An arginine on a helix near the target's C-terminus marked the site, its long, charged side chain lying against a tyrosine and a phenylalanine of the starting 63-residue minibinder. The target was GatD, a subunit of the glutamine-hydrolyzing lipid II isoglutaminyl synthase from Mycobacteriales. Every structure and outcome here reflects a computed view of the interface, not a laboratory measurement.

Target sequence: MTGHDEDARTDSPEGGTPGRGGAAGASASPLDTVSPASPRPTESTVRIGLVLPDVMGTYGDDGNSLILRQRLRWRGYDAEIVRITLDDAVPDSCDIYTVGGGEDTAQKLASRHLSGSPGVQRAVARGVPVLAICAGMQVFGEWFVVADGSRAPGLGLLDVTTSPQARRSIGELVVEPQLAGLTSTLTGFENHMGATVLGPDAAPLGVATSGVGNGVPADEPARVGGRVEGVVQGSMIATYMHGPVLARNPELADLLLCRALGVDSLPPVEVPAVEQLRRERLAAARR

Starting binder: MDYFKEFEEKYKKYDLPKFYEENSILYWLTKSLLENYKDDEKLQKEFMKAFEKAFLKWVEENK

Folding the sequences together gives this model.
Amino acid sequence: MTGHDEDARTDSPEGGTPGRGGAAGASASPLDTVSPASPRPTESTVRIGLVLPDVMGTYGDDGNSLILRQRLRWRGYDAEIVRITLDDAVPDSCDIYTVGGGEDTAQKLASRHLSGSPGVQRAVARGVPVLAICAGMQVFGEWFVVADGSRAPGLGLLDVTTSPQARRSIGELVVEPQLAGLTSTLTGFENHMGATVLGPDAAPLGVATSGVGNGVPADEPARVGGRVEGVVQGSMIATYMHGPVLARNPELADLLLCRALGVDSLPPVEVPAVEQLRRERLAAARR
Amino acid sequence: MDYFKEFEEKYKKYDLPKFYEENSILYWLTKSLLENYKDDEKLQKEFMKAFEKAFLKWVEENK
């Protein structure tokens, strides 16, 4: 890691550090579009923004931040989780943000708080990675339908909209990734009434080969797009997979960490017990 | 059913907080699997059996 660009995440803003910002012309790879302008200093504490765990953390999604922290620590990085509650202004200084799922009331509170304190939006504008799960994905869209049938405004960071589907999607979700840098099948558990439709600026995370994924709105039952799963747009990745998804899919965790750190790869780390459970869940889903 | 209460009572002589801290990814994964499959008691017991196996291996390795 070159560069002494110690960012504003410390108590003293890091300015004037000579950066090797903007890698030479070899930065044409798709992954470079979401990396910070310069490599992150290896001695700085990596800050993981856990967004609104007080209202958005259903099905253990808070665990995604813990997975990221542990996988950083295994590689010798200092890492901390910055809890960002409804009582906090949202900082724009974290290296990566995670947002979990929640109920309809939680989504409206999250949308309002994040709109009024747009630290995540500013961080995304700088290419900072964000992982959003289920209801968290919906909040980052253009709008989502709430329990009374009305549309609530989202943050507009993802070109998606969410409407009710005819029935709840619940069960094992198996996804073949379409995101460059992922080679392994993704797995998770889905549980949602929302169907998420991608607009032209969004791409799917992958194609569901078991389970439903993004689904089809009830008023569009002939629509073919129900086989796509998740959303990729800019530095944001979103999915309906719970699990927590990063515990079940270490390759995805490490891809996000590479983007947060501004590196191309990390030394491999495997956790045999997790790999065994993952293998067993994949086998069960294919029955 | 509270599978972790049963596990903790069975192994209360051991330093379970240390095990959870050192094996946090497995701990979170197992808790999430139990929640996700709350309607399948047979499968939940299989997840706890695998979790217990990992714990016993940790005990042996830490003497």

That arginine was Arg281. The binder's third helix ran from the target's Ile67 and Trp74 past Leu277 to Phe189, while its fourth helix approached Arg281. Each step tested one mutation against the baseline, the best design up to that point.

The Ser24→Ile variant seemingly had a higher predicted affinity than the starting design. Serine, on the third helix, had only grazed the target's Gln70, whereas isoleucine rested against it, probably covering its methylene groups better. Although binder Tyr37 stopped packing against target Arg281, Ile24 entered the baseline.

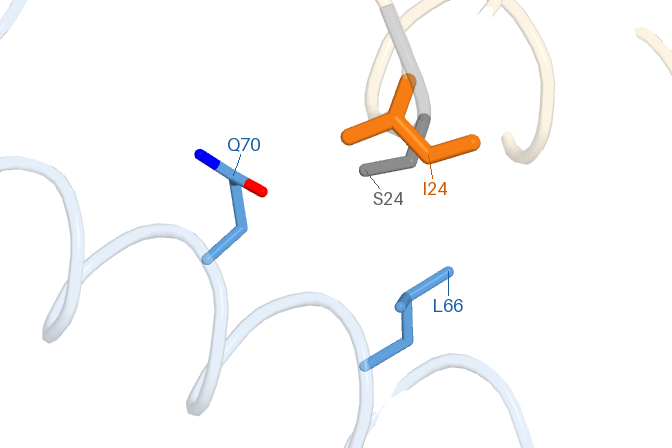
Ser24→Ile is shown with the old side chain in gray, the new one in orange, and the target's Leu66 and Gln70 in blue. Dashes in these pictures mark polar contacts in a single prediction; the discussion ignores those that don't recur across predictions.

Taken on its own, Leu43→Lys appeared neutral for predicted binding. This fourth-helix leucine had leaned on the target's Arg281, which lysine scarcely reached, suggesting that the contact contributed little. Leu43 stayed.

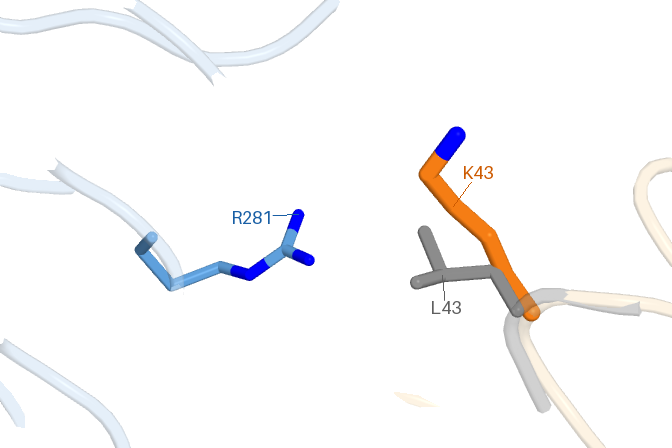
Leu43→Lys is shown beside the target's Arg281.

The computed binding verdict on Glu46→Lys was a large improvement. Glutamate, on the fourth helix, had lacked a steady partner, but lysine lay against the target's Glu280 and formed a salt bridge. Reversing the charge plausibly turned repulsion into attraction. Binder Leu33 also gained contact with target Arg281, and Lys46 was carried forward.

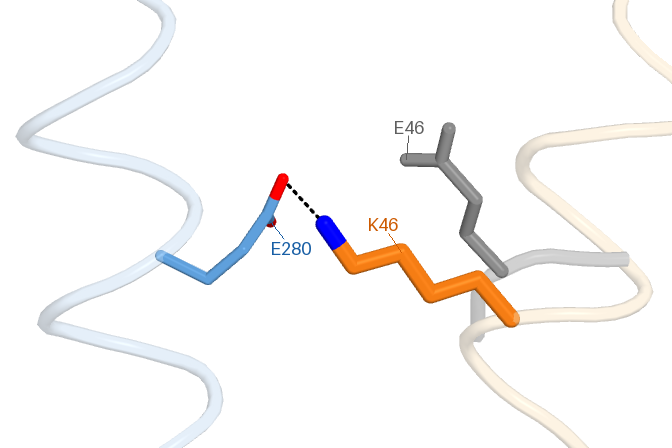
Glu46→Lys is shown beside the target's Glu280.

Ala50→Ile seemingly raised the modelled affinity above the baseline's. Alanine had only brushed the target's Leu277, while isoleucine reached from the fourth helix to Ala273, Gln276 and Leu277. The larger hydrophobic side chain likely filled spare room between the helices, and it was kept.

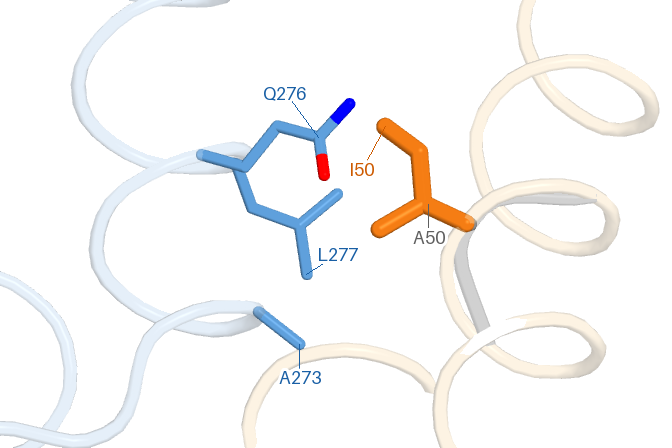
Ala50→Ile is shown with target Ala273, Gln276 and Leu277, the old binder overlaid on the new pose.

By itself, Leu33→Val was predicted to disfavor binding strongly. On the third helix, leucine had spanned the target's Leu277 and Arg281, but the shorter valine held only Leu277, so reach apparently mattered. The binder shifted, and its Leu26 left target Ala273 and Val274. A new salt bridge from binder Asp40 to Arg281 did not compensate, and Leu33 stayed.

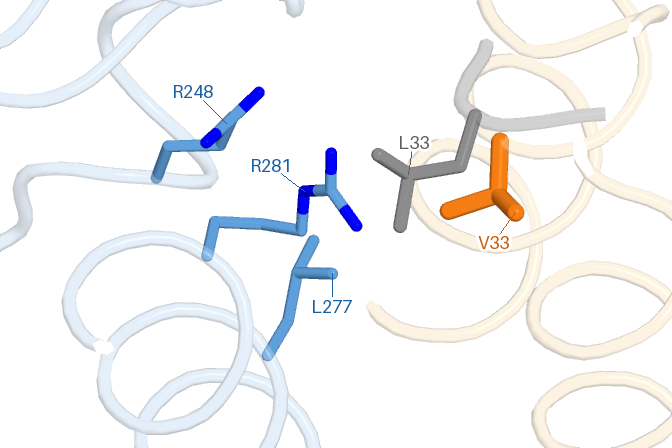
Leu33→Val is shown with target Arg248, Leu277 and Arg281.

For Phe47→Ile, the verdict was weaker predicted binding. The fourth-helix ring had covered the target's Leu277 and Arg281; isoleucine retained only Leu277, and the binder moved. A flat aromatic face probably suited the arginine better than a short, branched chain did. Phe47 was retained.

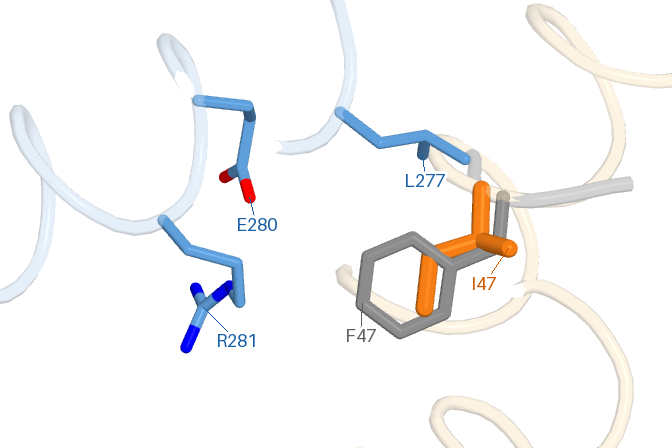
Phe47→Ile is shown with target Leu277, Glu280 and Arg281.

The Trp28→Leu variant had a higher expected affinity than the baseline. Tryptophan, on the third helix, had touched the target's Gly63 and Leu66. Leucine kept both and added Ile67 and Pro244 as the binder resettled. Removing the bulky ring may have allowed a better fit, and Leu28 joined the baseline.

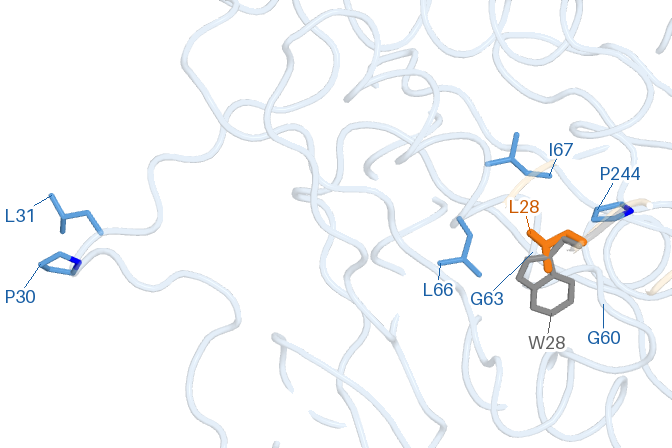
Trp28→Leu is shown with target residues including Gly63, Leu66, Ile67 and Pro244.

Taken alone, Glu21→Leu appeared to weaken computed binding greatly. Both side chains, on the second helix, merely skimmed the target's Gln70, so the local contacts did not explain the drop. Farther away, binder Leu28 lost target Gly63 and Ile67, and binder Tyr37 lost target Phe189. Glu21 remained.

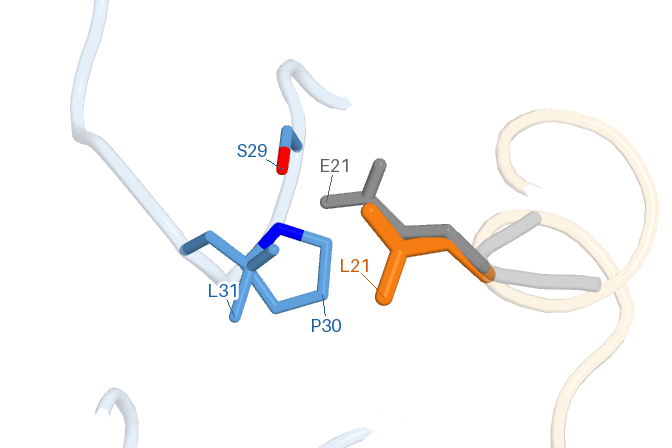
Glu21→Leu is shown with target Ser29, Pro30 and Leu31, the old binder overlaid on the new pose.

The verdict on Leu29→Arg was much poorer predicted binding. From the middle of the third helix, leucine had nestled among the target's Arg248, Val274 and Leu277. Arginine kept Leu277 and paired with target Glu280, but came close to the like-charged Arg281, and the binder adopted a different pose. A positive charge seemed ill suited to this arginine-flanked hydrophobic patch, and the baseline stood.

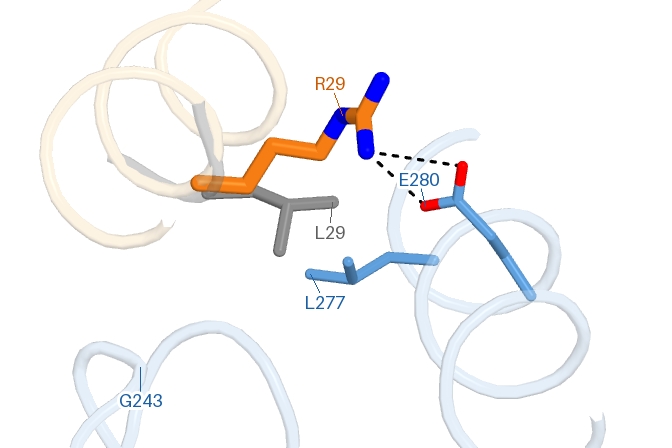
Leu29→Arg is shown with target Gly243, Leu277 and Glu280, the old binder overlaid on the new pose.

Leu29→Tyr seemingly left the modelled affinity about the same. Tyrosine preserved leucine's contacts, added the target's Ala247 and Arg278, and hydrogen-bonded to the Arg278 backbone. The cost of accommodating a ring and stripping water from its hydroxyl may have offset those gains. It was not adopted.

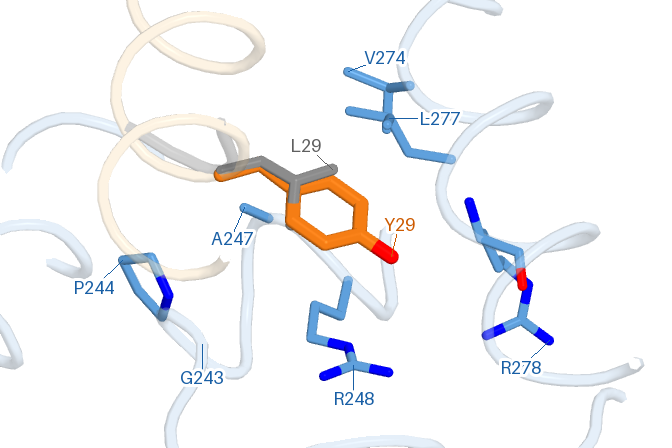
Leu29→Tyr is shown with target residues including Ala247, Arg248, Val274, Leu277 and Arg278.

On its own, Leu29→Trp was predicted to disfavor binding. Tryptophan also added the target's Ala247 and Arg278 to leucine's partners, but binder Leu26, Leu43 and Phe47 lost target Val274, Arg281 and Leu277, respectively. The double ring probably wedged its neighbors away, and Leu29 stayed.

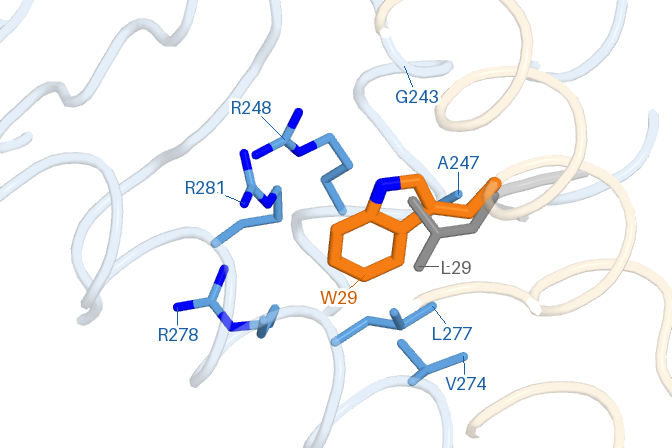
Leu29→Trp is shown with target residues including Val274, Leu277, Arg278 and Arg281.

For Asn36→Glu, the computed binding verdict was little change. Both residues, late in the third helix, lay against the target's Phe189. Glutamate brought a like charge near target Glu172, a repulsion perhaps softened by water or nearby arginines. The baseline kept Asn36.

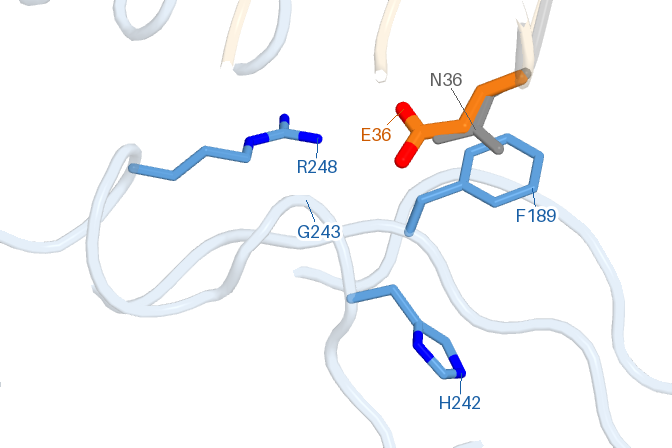
Asn36→Glu is shown with target Phe189, His242, Gly243 and Arg248.

The Leu28→Gln variant seemingly matched the baseline in predicted affinity. Glutamine gave up the target's Gly63 but held Leu66, Ile67 and Pro244, while binder Ile24 picked up Leu66. The position apparently tolerated a polar group, though Leu28 stayed.

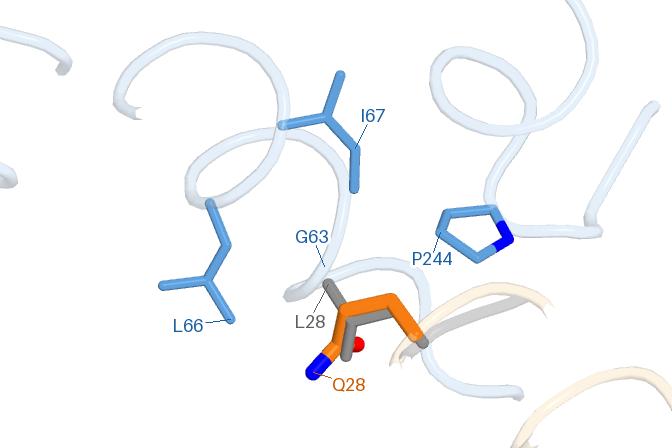
Leu28→Gln is shown with target Gly63, Leu66, Ile67 and Pro244.

In isolation, Ile25→Tyr appeared to weaken modelled binding sharply. The third-helix isoleucine had fitted among the target's Ile67, Arg71, Trp74 and Ala247. Tyrosine added target Pro250 and Val274, plus hydrogen bonds to the backbone of Leu246 and Ala247, but the binder shifted. The ring may have been too large for the original seating, despite its extra contacts. Ile25 was retained.

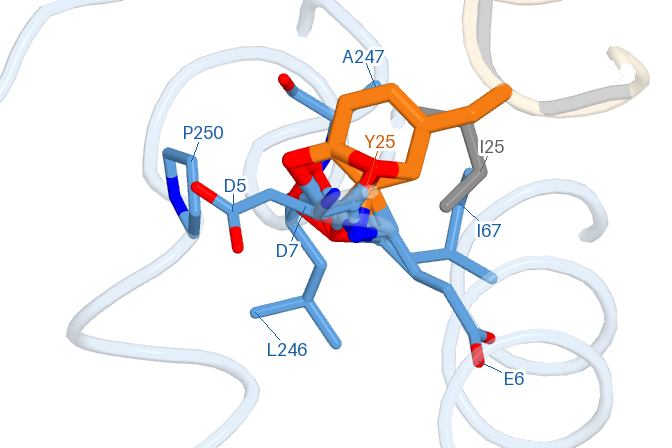
Ile25→Tyr is shown with target residues including Ile67, Leu246, Ala247 and Pro250, the old binder overlaid on the new pose.

The verdict on Leu28→Asn was roughly steady predicted binding. Of leucine's target partners, asparagine kept only Pro244, while binder Ile24 gained target Leu66 and binder Ile25 regained target Gln70. This step suggested that the earlier benefit here came more from losing tryptophan than from leucine's own packing. The baseline was unchanged.

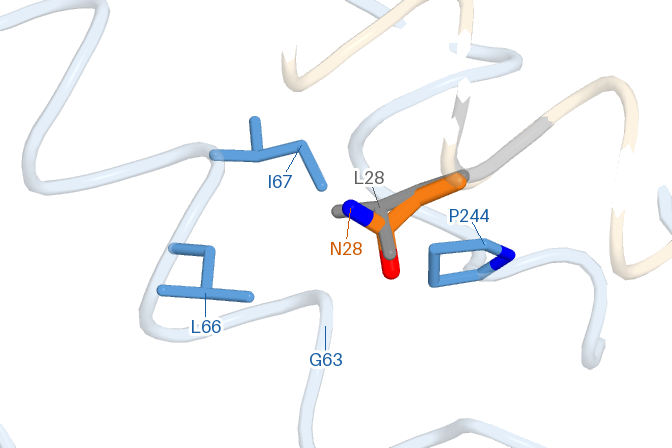
Leu28→Asn is shown with target Gly63, Leu66, Ile67 and Pro244.

With Leu29→Met, the expected affinity seemed level with the baseline's. Methionine maintained leucine's contacts and extended to the target's Ala247 and Arg278. Its flexible, nonpolar chain presumably fitted without crowding, but offered no clear advantage, so Leu29 remained.

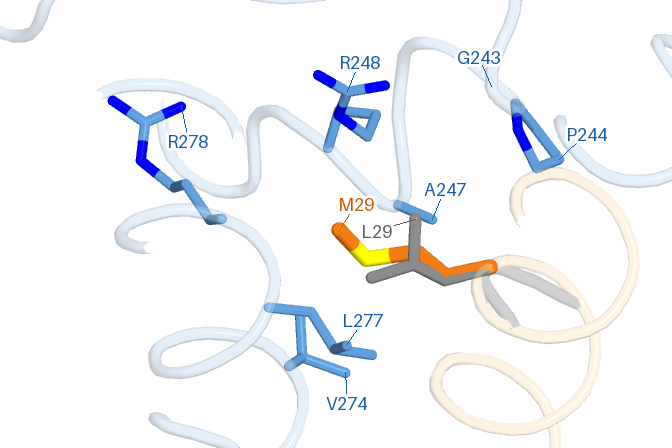
Leu29→Met is shown with target residues including Ala247, Arg248, Val274, Leu277 and Arg278.

Taken on its own, Leu26→Phe was predicted to weaken binding. The third-helix leucine had rested on the target's Ala273 and Val274, and phenylalanine also reached Leu277. However, binder Ile50 lost Ala273 and binder Leu28 lost target Ile67, as though the ring had disturbed the surrounding fit. Leu26 stayed.

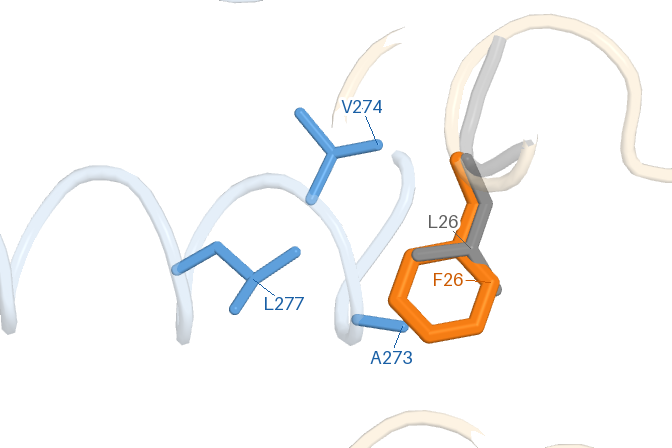
Leu26→Phe is shown with target Ala273, Val274 and Leu277.

The best design in the series was Ser24→Ile + Trp28→Leu + Glu46→Lys + Ala50→Ile. Its interface was confidently modelled, and its predicted binding was far better than the starting design's.

Final binder: MDYFKEFEEKYKKYDLPKFYEENIILYLLTKSLLENYKDDEKLQKKFMKIFEKAFLKWVEENK

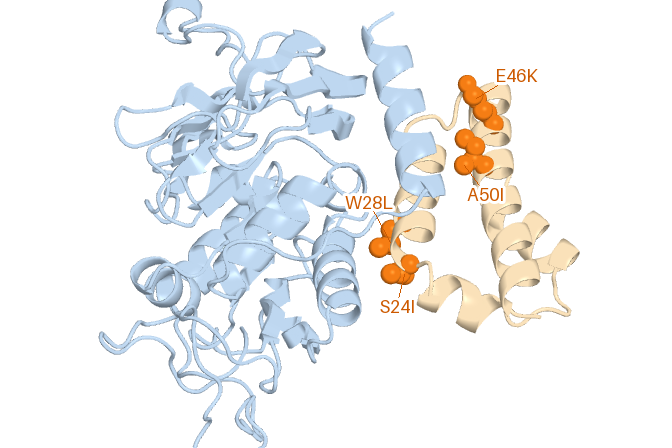
The final complex is shown with the target in pale blue, the binder in pale orange, and the side chains that differ from the start as orange spheres.

The predictions favored a closely fitted hydrophobic face on the binder: Ile24 against target Gln70, Ile25 beside target Ile67 and Trp74, and Leu26, Leu29 and Ile50 along the target helix from Ala273 to Leu277. They also favored side chains able to span target Leu277 and Arg281, as binder Leu33 and Phe47 did, and a positive charge at position 46 facing target Glu280. Binder Ser32 hydrogen-bonded to the target's Gly243 backbone, and binder Tyr37 to Glu172 and Arg281, though neither was varied.

Binder position 28 accepted a medium-sized side chain, polar or not, and position 29 accepted leucine, methionine or tyrosine. The predictions argued against tyrosine at 25, phenylalanine at 26, tryptophan at 28 or 29, arginine at 29, smaller side chains at 33 or 47 and, for unclear reasons, leucine at 21.